# Interface substitutions in a minibinder against a Brassica F-box associated domain-containing protein

## The starting interface

The target is an F-box associated domain-containing protein from Brassica, possibly a single domain of it, and the binder is a helical protein of 77 residues.

Target sequence: MLISKRCVNECVVDDVLYSHDRVMNTLRAYDPNQKSWRVVEGVEELLARTICSDWSYTVRYGGNLALLFRRPGEIWCAEISLERRLGGEIWGKLSGVIRF

Starting binder: MSRVEEIIRSLAGKVGSEKVKKLASKAISVAKGEDKEAAKELAREIDELEEEYKDNPEVKPLLEVAKALIAQVIEEN

Computed backbone of the complex, before any changes:
């Protein structure tokens, strides 16, 4: 029952806690059994586009993750589908973008 | 527009405030309609909302999206 920590870079999708680490510019998924974070694979190119944004925001969107951030003259809402593979790896795939 | 509406509702849902839900409803109304009066009304409110929520960063994405939607409606394409 922990309250949302107002952590704009965190959200839960399918009972997995995700975090966008803006310092290392990685998306990470928490493994409660190992008490450690794993890097989500496959989204490096998308995350590279967030570097110049003064803010980003991570929210659950259906069964996926939405990453919001600023690009010159627009806001991107990037939808990321997530897949757990054998061995505990989690892979992300950009499945759509809404631009504002 | 249903994807836009869903995103706006998700942003508001993470916050949970009644006032933020009303902001989301207004933003959805702007996104769905060609009603420049709704966009002008929200534009008048948005600066106060930004000041009110300046210490609440989970509201910032919704405010930024609302501003972008207002600009889209007011601009003639």
């Amino acid at each position: 029952m922990l309250i949302s920590k107002r952590c704009v870079n965190e959200c839960v999708v399918d009972d997995v806690l995700y975090s966008h680490d803006r310092v290392m510019n990685t998306l990470r998924a928490y493994d409660p059994n190992q008490k450690s974070w794993r890097v989500v694979e496959g989204v490096e190119e998308l995350l590279a586009r967030t570097i110049c944004s003064d803010w980003s925001y991570t929210v659950r969107y259906g069964g996926n993750l939405a990453l919001l951030f600023r690009r010159p003259g627009e806001i991107w809402c990037a939808e990321i589908s997530l897949e757990r593979r054998l061995g505990g790896e989690i892979w992300g795939k950009l499945s759509g973008v809404i631009r504002f | 527009m249903s994807r836009v509406e869903e995103i706006i509702r998700s942003l508001a849902g993470k916050v949970g405030s009644e006032k933020v839900k009303k902001l989301a409803s207004k933003a959805i109304s702007v996104a769905k309609g060609e009603d420049k009066e709704a966009a002008k009304e929200l534009a008048r409110e948005i600066d106060e909302l930004e000041e009110e929520y300046k210490d609440n960063p989970e509201v910032k994405p919704l405010l930024e999206v609302a501003k972008a939607l207002i600009a889209q409606v007011i601009e003639e394409n």

All structures and outcomes here are computed by a model, and none is measured in an experiment.

The binder lays helices 1 and 4 across a site made mostly of strands. On helix 1, R3, E6 and I7 surround target Y61, V4 meets target F100, and L11 and K14 reach target Y57. On helix 4, K60, P61 and E64 gather around target W55, while V65, A68 and L69 cover target F100. Binder P57 and E58, in the loop before helix 4, touch target V8 and Y57 respectively. Each mutant is built on the current lead, initially this design, and compared with it.

## The two contact helices and the loop

R3P with E64D comes out behind in the prediction. Binder R3 has a hydrogen bond to target Y61 and a salt bridge to target E79, and proline keeps neither, only grazing target Y61 and I98. The shorter D64 retains the salt bridge to target R70 and adds a hydrogen bond to target W55. The clearer loss is at position 3, though either substitution could contribute.

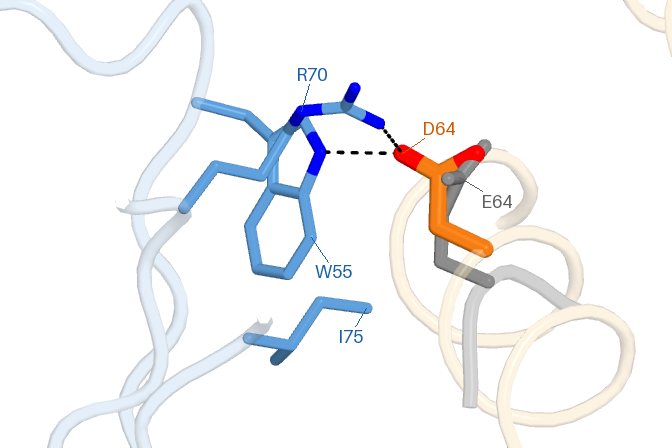
E64D beside target W55, R70 and I75, with the old side chain gray, the new one orange and target residues blue. The close-ups each come from a single predicted structure, whose polar contacts are dashed; the text goes by what most predictions agree on, which may be fewer bonds.

Pairing R3P with E6R also puts the mutant behind. Proline rests against target I98 but again gives up arginine's polar contacts, while binder R6 lies against target Y61 much as glutamate does. Proline is the common factor in these two mutants, which suggests a cost without isolating it.

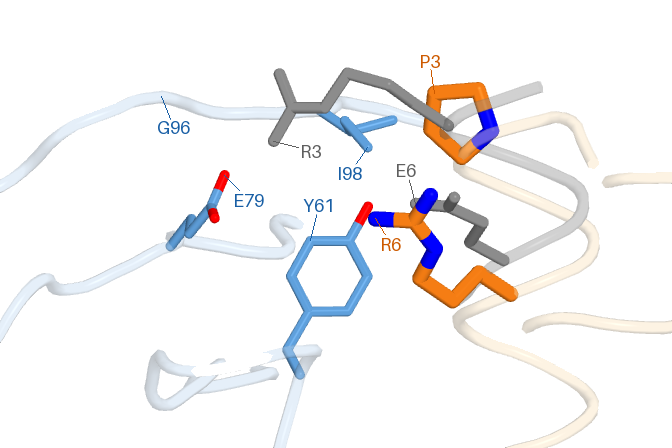
R3P and E6R with target Y61, E79, G96 and I98.

The K14H, E58M mutant trails the current lead. Binder K14 donates hydrogen bonds to the backbone of target E10 and T58, whereas the shorter histidine only brushes target Y57. M58 turns to target V8 and loses the backbone hydrogen bond to target Y57. Both changes loosen the hold around that tyrosine, a plausible reason for the decline.

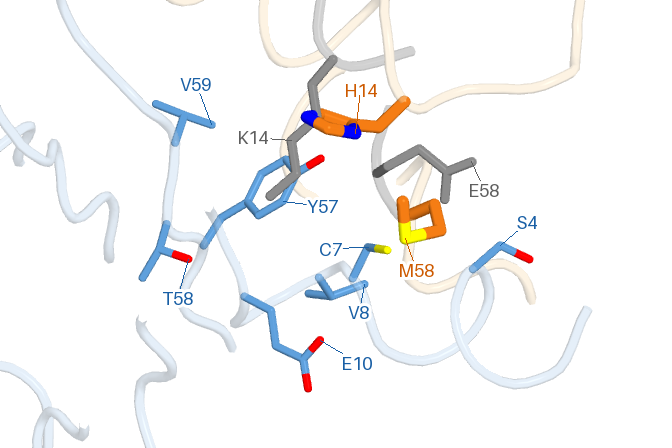
K14H and E58M near target V8, E10, Y57 and T58.

E6I and A68V together fall far behind in the prediction. Binder I6 still touches target Y61 and V68 still touches target F100, although neighbouring binder L69 loses that ring. A branched valine may fit poorly where alanine allows a close approach, but the contacts do not explain so large a drop.

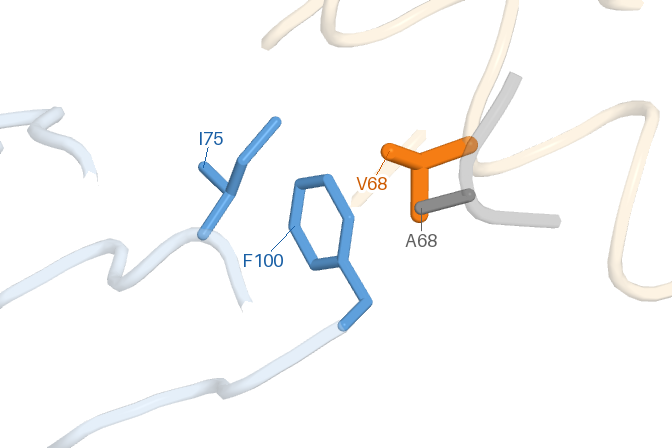
A68V beside target I75 and F100.

With E6R and S10A, the mutant comes out ahead and becomes the current lead. Binder R6 stays against target Y61, A10 remains at the fringe of target V59 and R60, and binder R3 loses its salt bridge to target E79. No new contact accounts for the gain. Alanine favors a helix more than serine does and may steady helix 1, but its effect cannot be separated from that of R6.

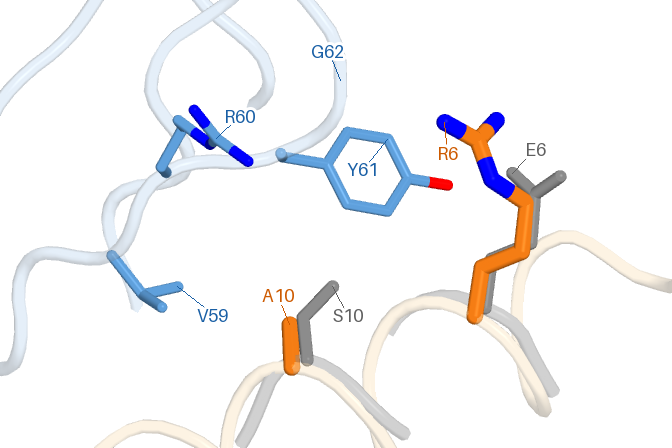
E6R and S10A next to target V59, R60 and Y61.

## The loop and helix 4 around target W55 and Y57

P57M combined with E58R lands far behind the current lead. Binder position 57 moves from target V8 to W55, and R58 takes up the V8 contact while keeping the backbone hydrogen bond to target Y57. Since little contact is lost locally, the cost may lie in removing a proline that restrains the loop.

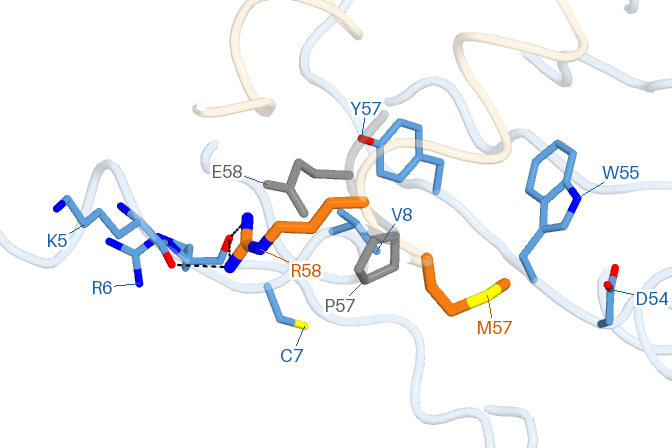
P57M and E58R among target V8, D54, W55 and Y57.

The prediction places Y53F with E64D behind. Binder position 53, on helix 3, has no lasting contact with the target as either residue. D64 keeps its salt bridge to target R70 and forms a hydrogen bond to target W55, but no longer reaches target I75 as glutamate does. That shorter reach may matter, or the missing tyrosine hydroxyl may affect the binder's own fold.

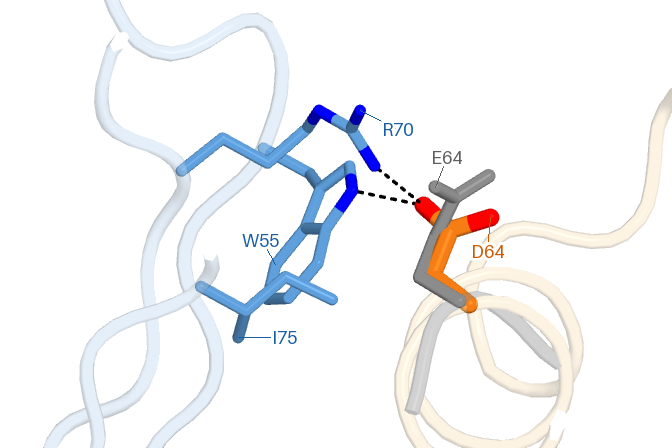
E64D with target W55, R70 and I75.

I7L with E64D likewise comes out behind. Binder L7 keeps isoleucine's contacts with target Y61, L68 and C77 and extends to F100, while D64 again lets go of target I75. Binder L69 also leaves target F100. The extra leucine contact is not enough to put this pair ahead.

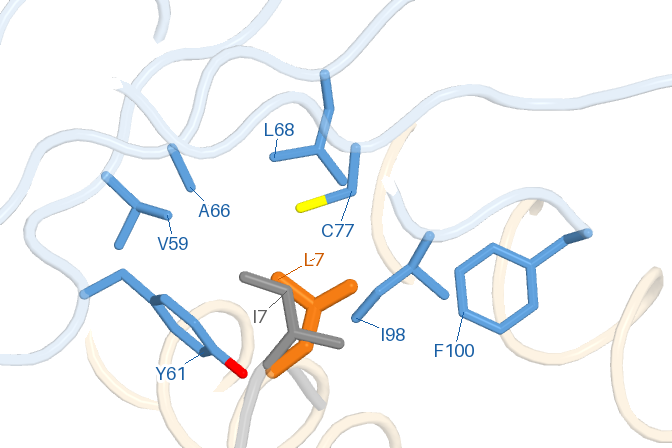
I7L among target V59, Y61, L68, C77, I98 and F100.

A mutant carrying E58R and E64D falls behind as well. Binder R58 adds a contact with target V8, but binder K14 loses a hydrogen bond to the backbone of target C7. D64 still pairs with target R70, yet now sits near target D54, where like charges could repel.

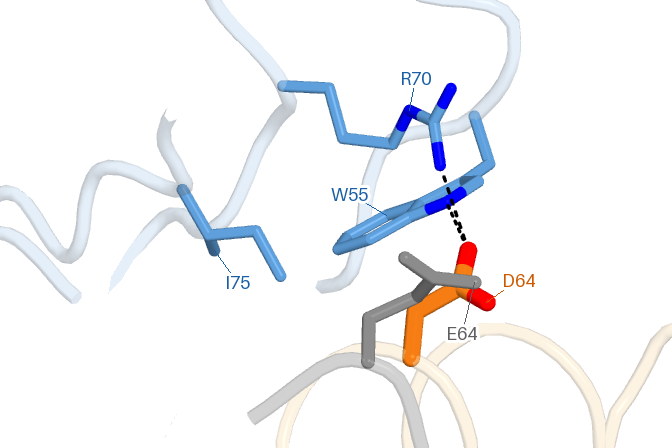
E64D against target W55, R70 and I75.

P57F and E58F leave the design far behind in the prediction. Binder F57 makes only glancing contact with target V8 and Y57. F58 spreads across target R6, C7, V8 and Y57 but lacks the backbone hydrogen bond to Y57, and binder K14 again loses target C7. Both mutants that replace binder P57 drop steeply, which fits a structural role for the proline, although both also alter position 58.

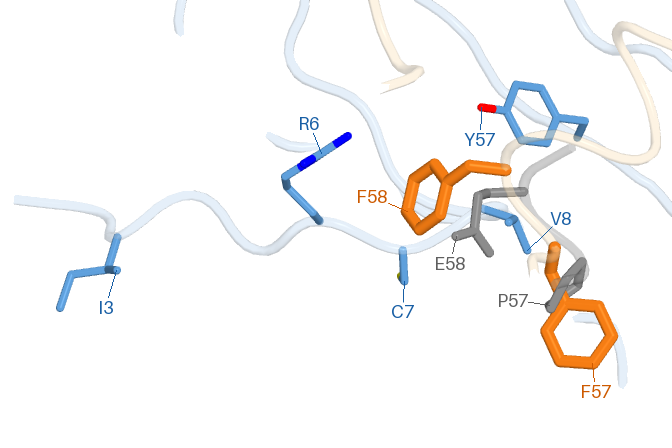
P57F and E58F near target R6, C7, V8 and Y57.

For K14E with E64D, the prediction is about level with the current lead. The binder shifts on the target, and E14 has no stable partner in place of lysine's backbone hydrogen bonds. D64 trades target R70 and I75 for a hydrogen bond to target Y57. New contacts, including binder I8 with target F100 and binder A68 with target R70, may offset the losses. The lysine's hydrogen bonds thus appear dispensable.

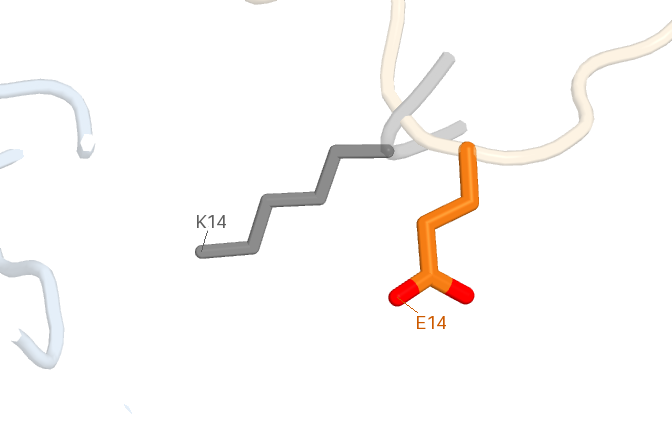
K14E, with the old binder laid onto the new pose and no target residue close enough to be drawn.

K60H together with V65S comes out far behind. The model cannot place this mutant on the target with confidence, so its contacts are unknown. In the current lead, binder K60 lies along target W55, despite the nearby positive charge of target R70, and V65 sits against target I75 and F100. A small polar serine would suit that hydrophobic patch poorly, though the histidine may share responsibility.

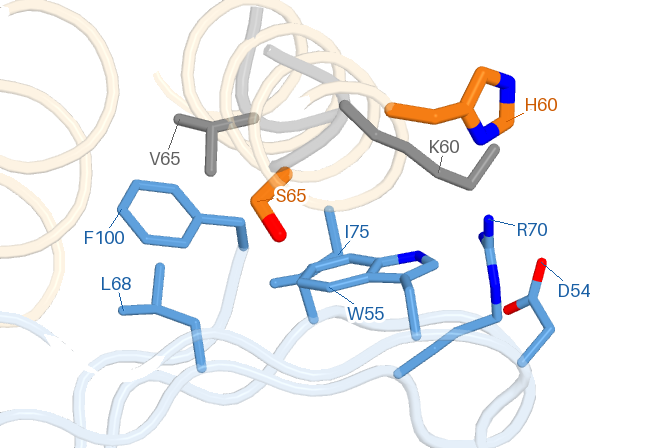
K60H and V65S laid onto the earlier design's pose, near target W55, R70, I75 and F100.

## Helix 1 across the target strands

The V4K, K14D mutant moves ahead in the prediction and is carried forward as the current lead. Binder K4 keeps valine's contact with target F100, adds I98 and forms a hydrogen bond to the backbone of target R99. Lysine suits such a spot because its hydrocarbon stem can cover nonpolar groups while its amine reaches a carbonyl. D14 replaces the old backbone hydrogen bonds with one to target Y57. Binder I7, I8 and L11 also gain contacts with target I98, F100 and V59 respectively, suggesting that the pair seats helix 1 more fully.

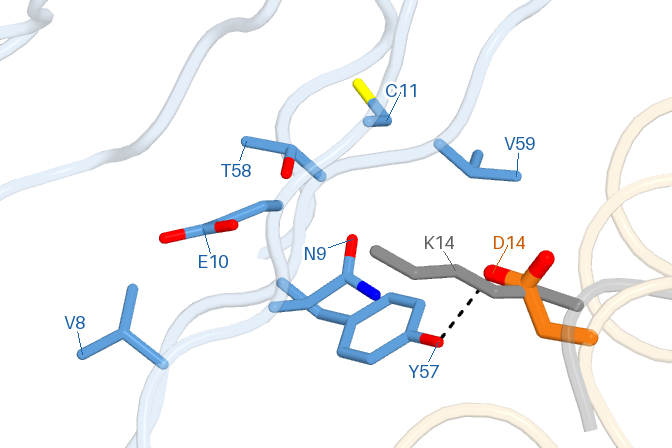
K14D near target E10, Y57, T58 and V59.

L11Y plus D14W comes out far behind. Binder Y11 keeps target Y57 and L68 but loses V59, and W14 exchanges the hydrogen bond to target Y57 for contacts with target R6 and V59. Binder E58 also leaves target Y57. The large rings may be too bulky for this end of the helix to settle as before.

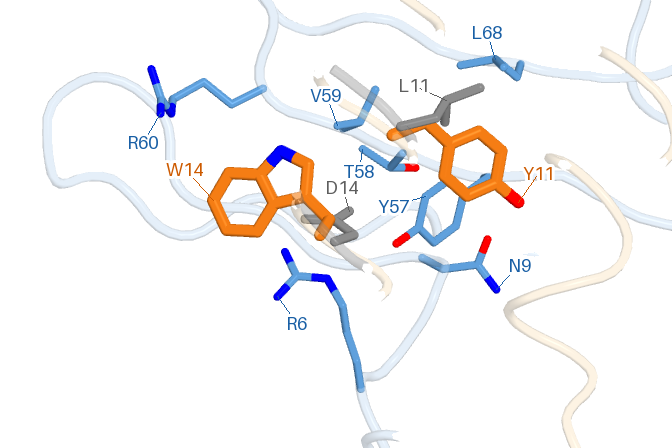
L11Y and D14W with target R6, Y57, V59 and L68.

R3P with I7L finishes behind the current lead. Binder P3 stays against target I98 and gains a backbone hydrogen bond to target Y61, while L7 swaps target I98 for L68. Binder D14 gains a salt bridge to target K5, but K4 loses the backbone of target R99 and I8 loses target F100. R3 has no salt bridge to give up here, so any cost of proline may instead involve how the start of the helix sits.

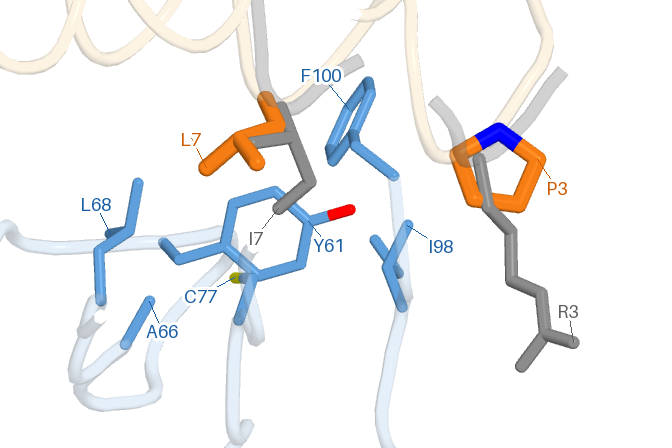
R3P and I7L near target Y61, L68, C77, I98 and F100.

## Binder contacts with target Y57 and R70

E58A with E64G makes little difference to the prediction, and the current lead is retained. Alanine touches target Y57 as glutamate does. Glycine gives up target W55 and the salt bridge to target R70, keeping only a faint contact with target I75. Neither glutamate appears essential, which cautions against blaming earlier declines on the shortening of binder E64 alone.

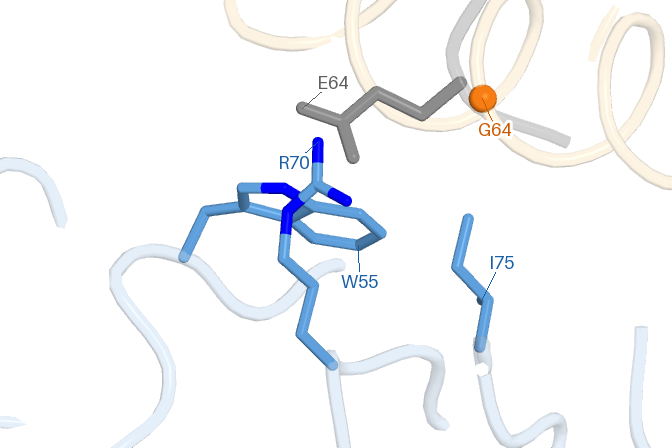
E64G beside target W55, R70 and I75.

## What the target wants from a binder

The best design carries V4K, E6R, S10A and K14D. It comes out far ahead of the start in the prediction, and its interface is modelled with confidence.

Final binder: MSRKERIIRALAGDVGSEKVKKLASKAISVAKGEDKEAAKELAREIDELEEEYKDNPEVKPLLEVAKALIAQVIEEN

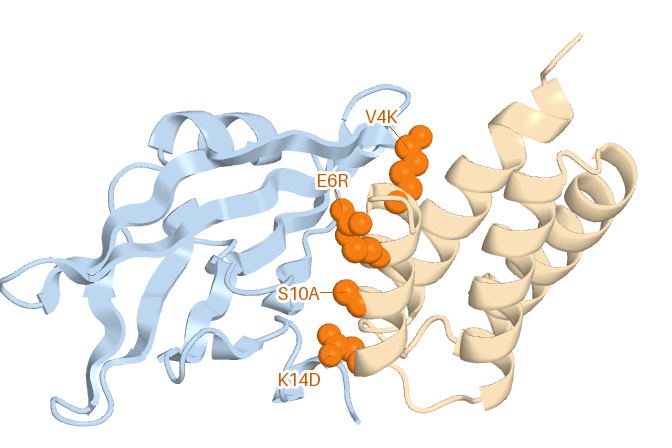
The final complex, with the target pale blue, the binder pale orange and side chains that differ from the start as orange spheres.

The predictions favor compact aliphatic side chains over the target's hydrophobic strands. Binder I7, I8 and L11 cover target Y57, V59, Y61, L68, C77, I98 and F100, while binder V65 and A68 close over target I75 and F100. Binder K60 and P61 rest against target W55.

At the edges, they favor polar side chains that can form hydrogen bonds: binder K4 to the backbone of target R99, R6 to target Y61 and D14 to target Y57, with a small alanine at binder position 10. Binder positions 58 and 64 tolerate small residues together, so the salt bridge to target R70 appears optional.

The predictions disfavor proline at binder position 3, leucine at 7, large aromatics at 11 and 14, and bulky replacements at 57 and 58. The pairs E6I with A68V and K60H with V65S are also strongly disfavored. Because every mutant carries two substitutions, these preferences are firmer for the combinations than for any single residue.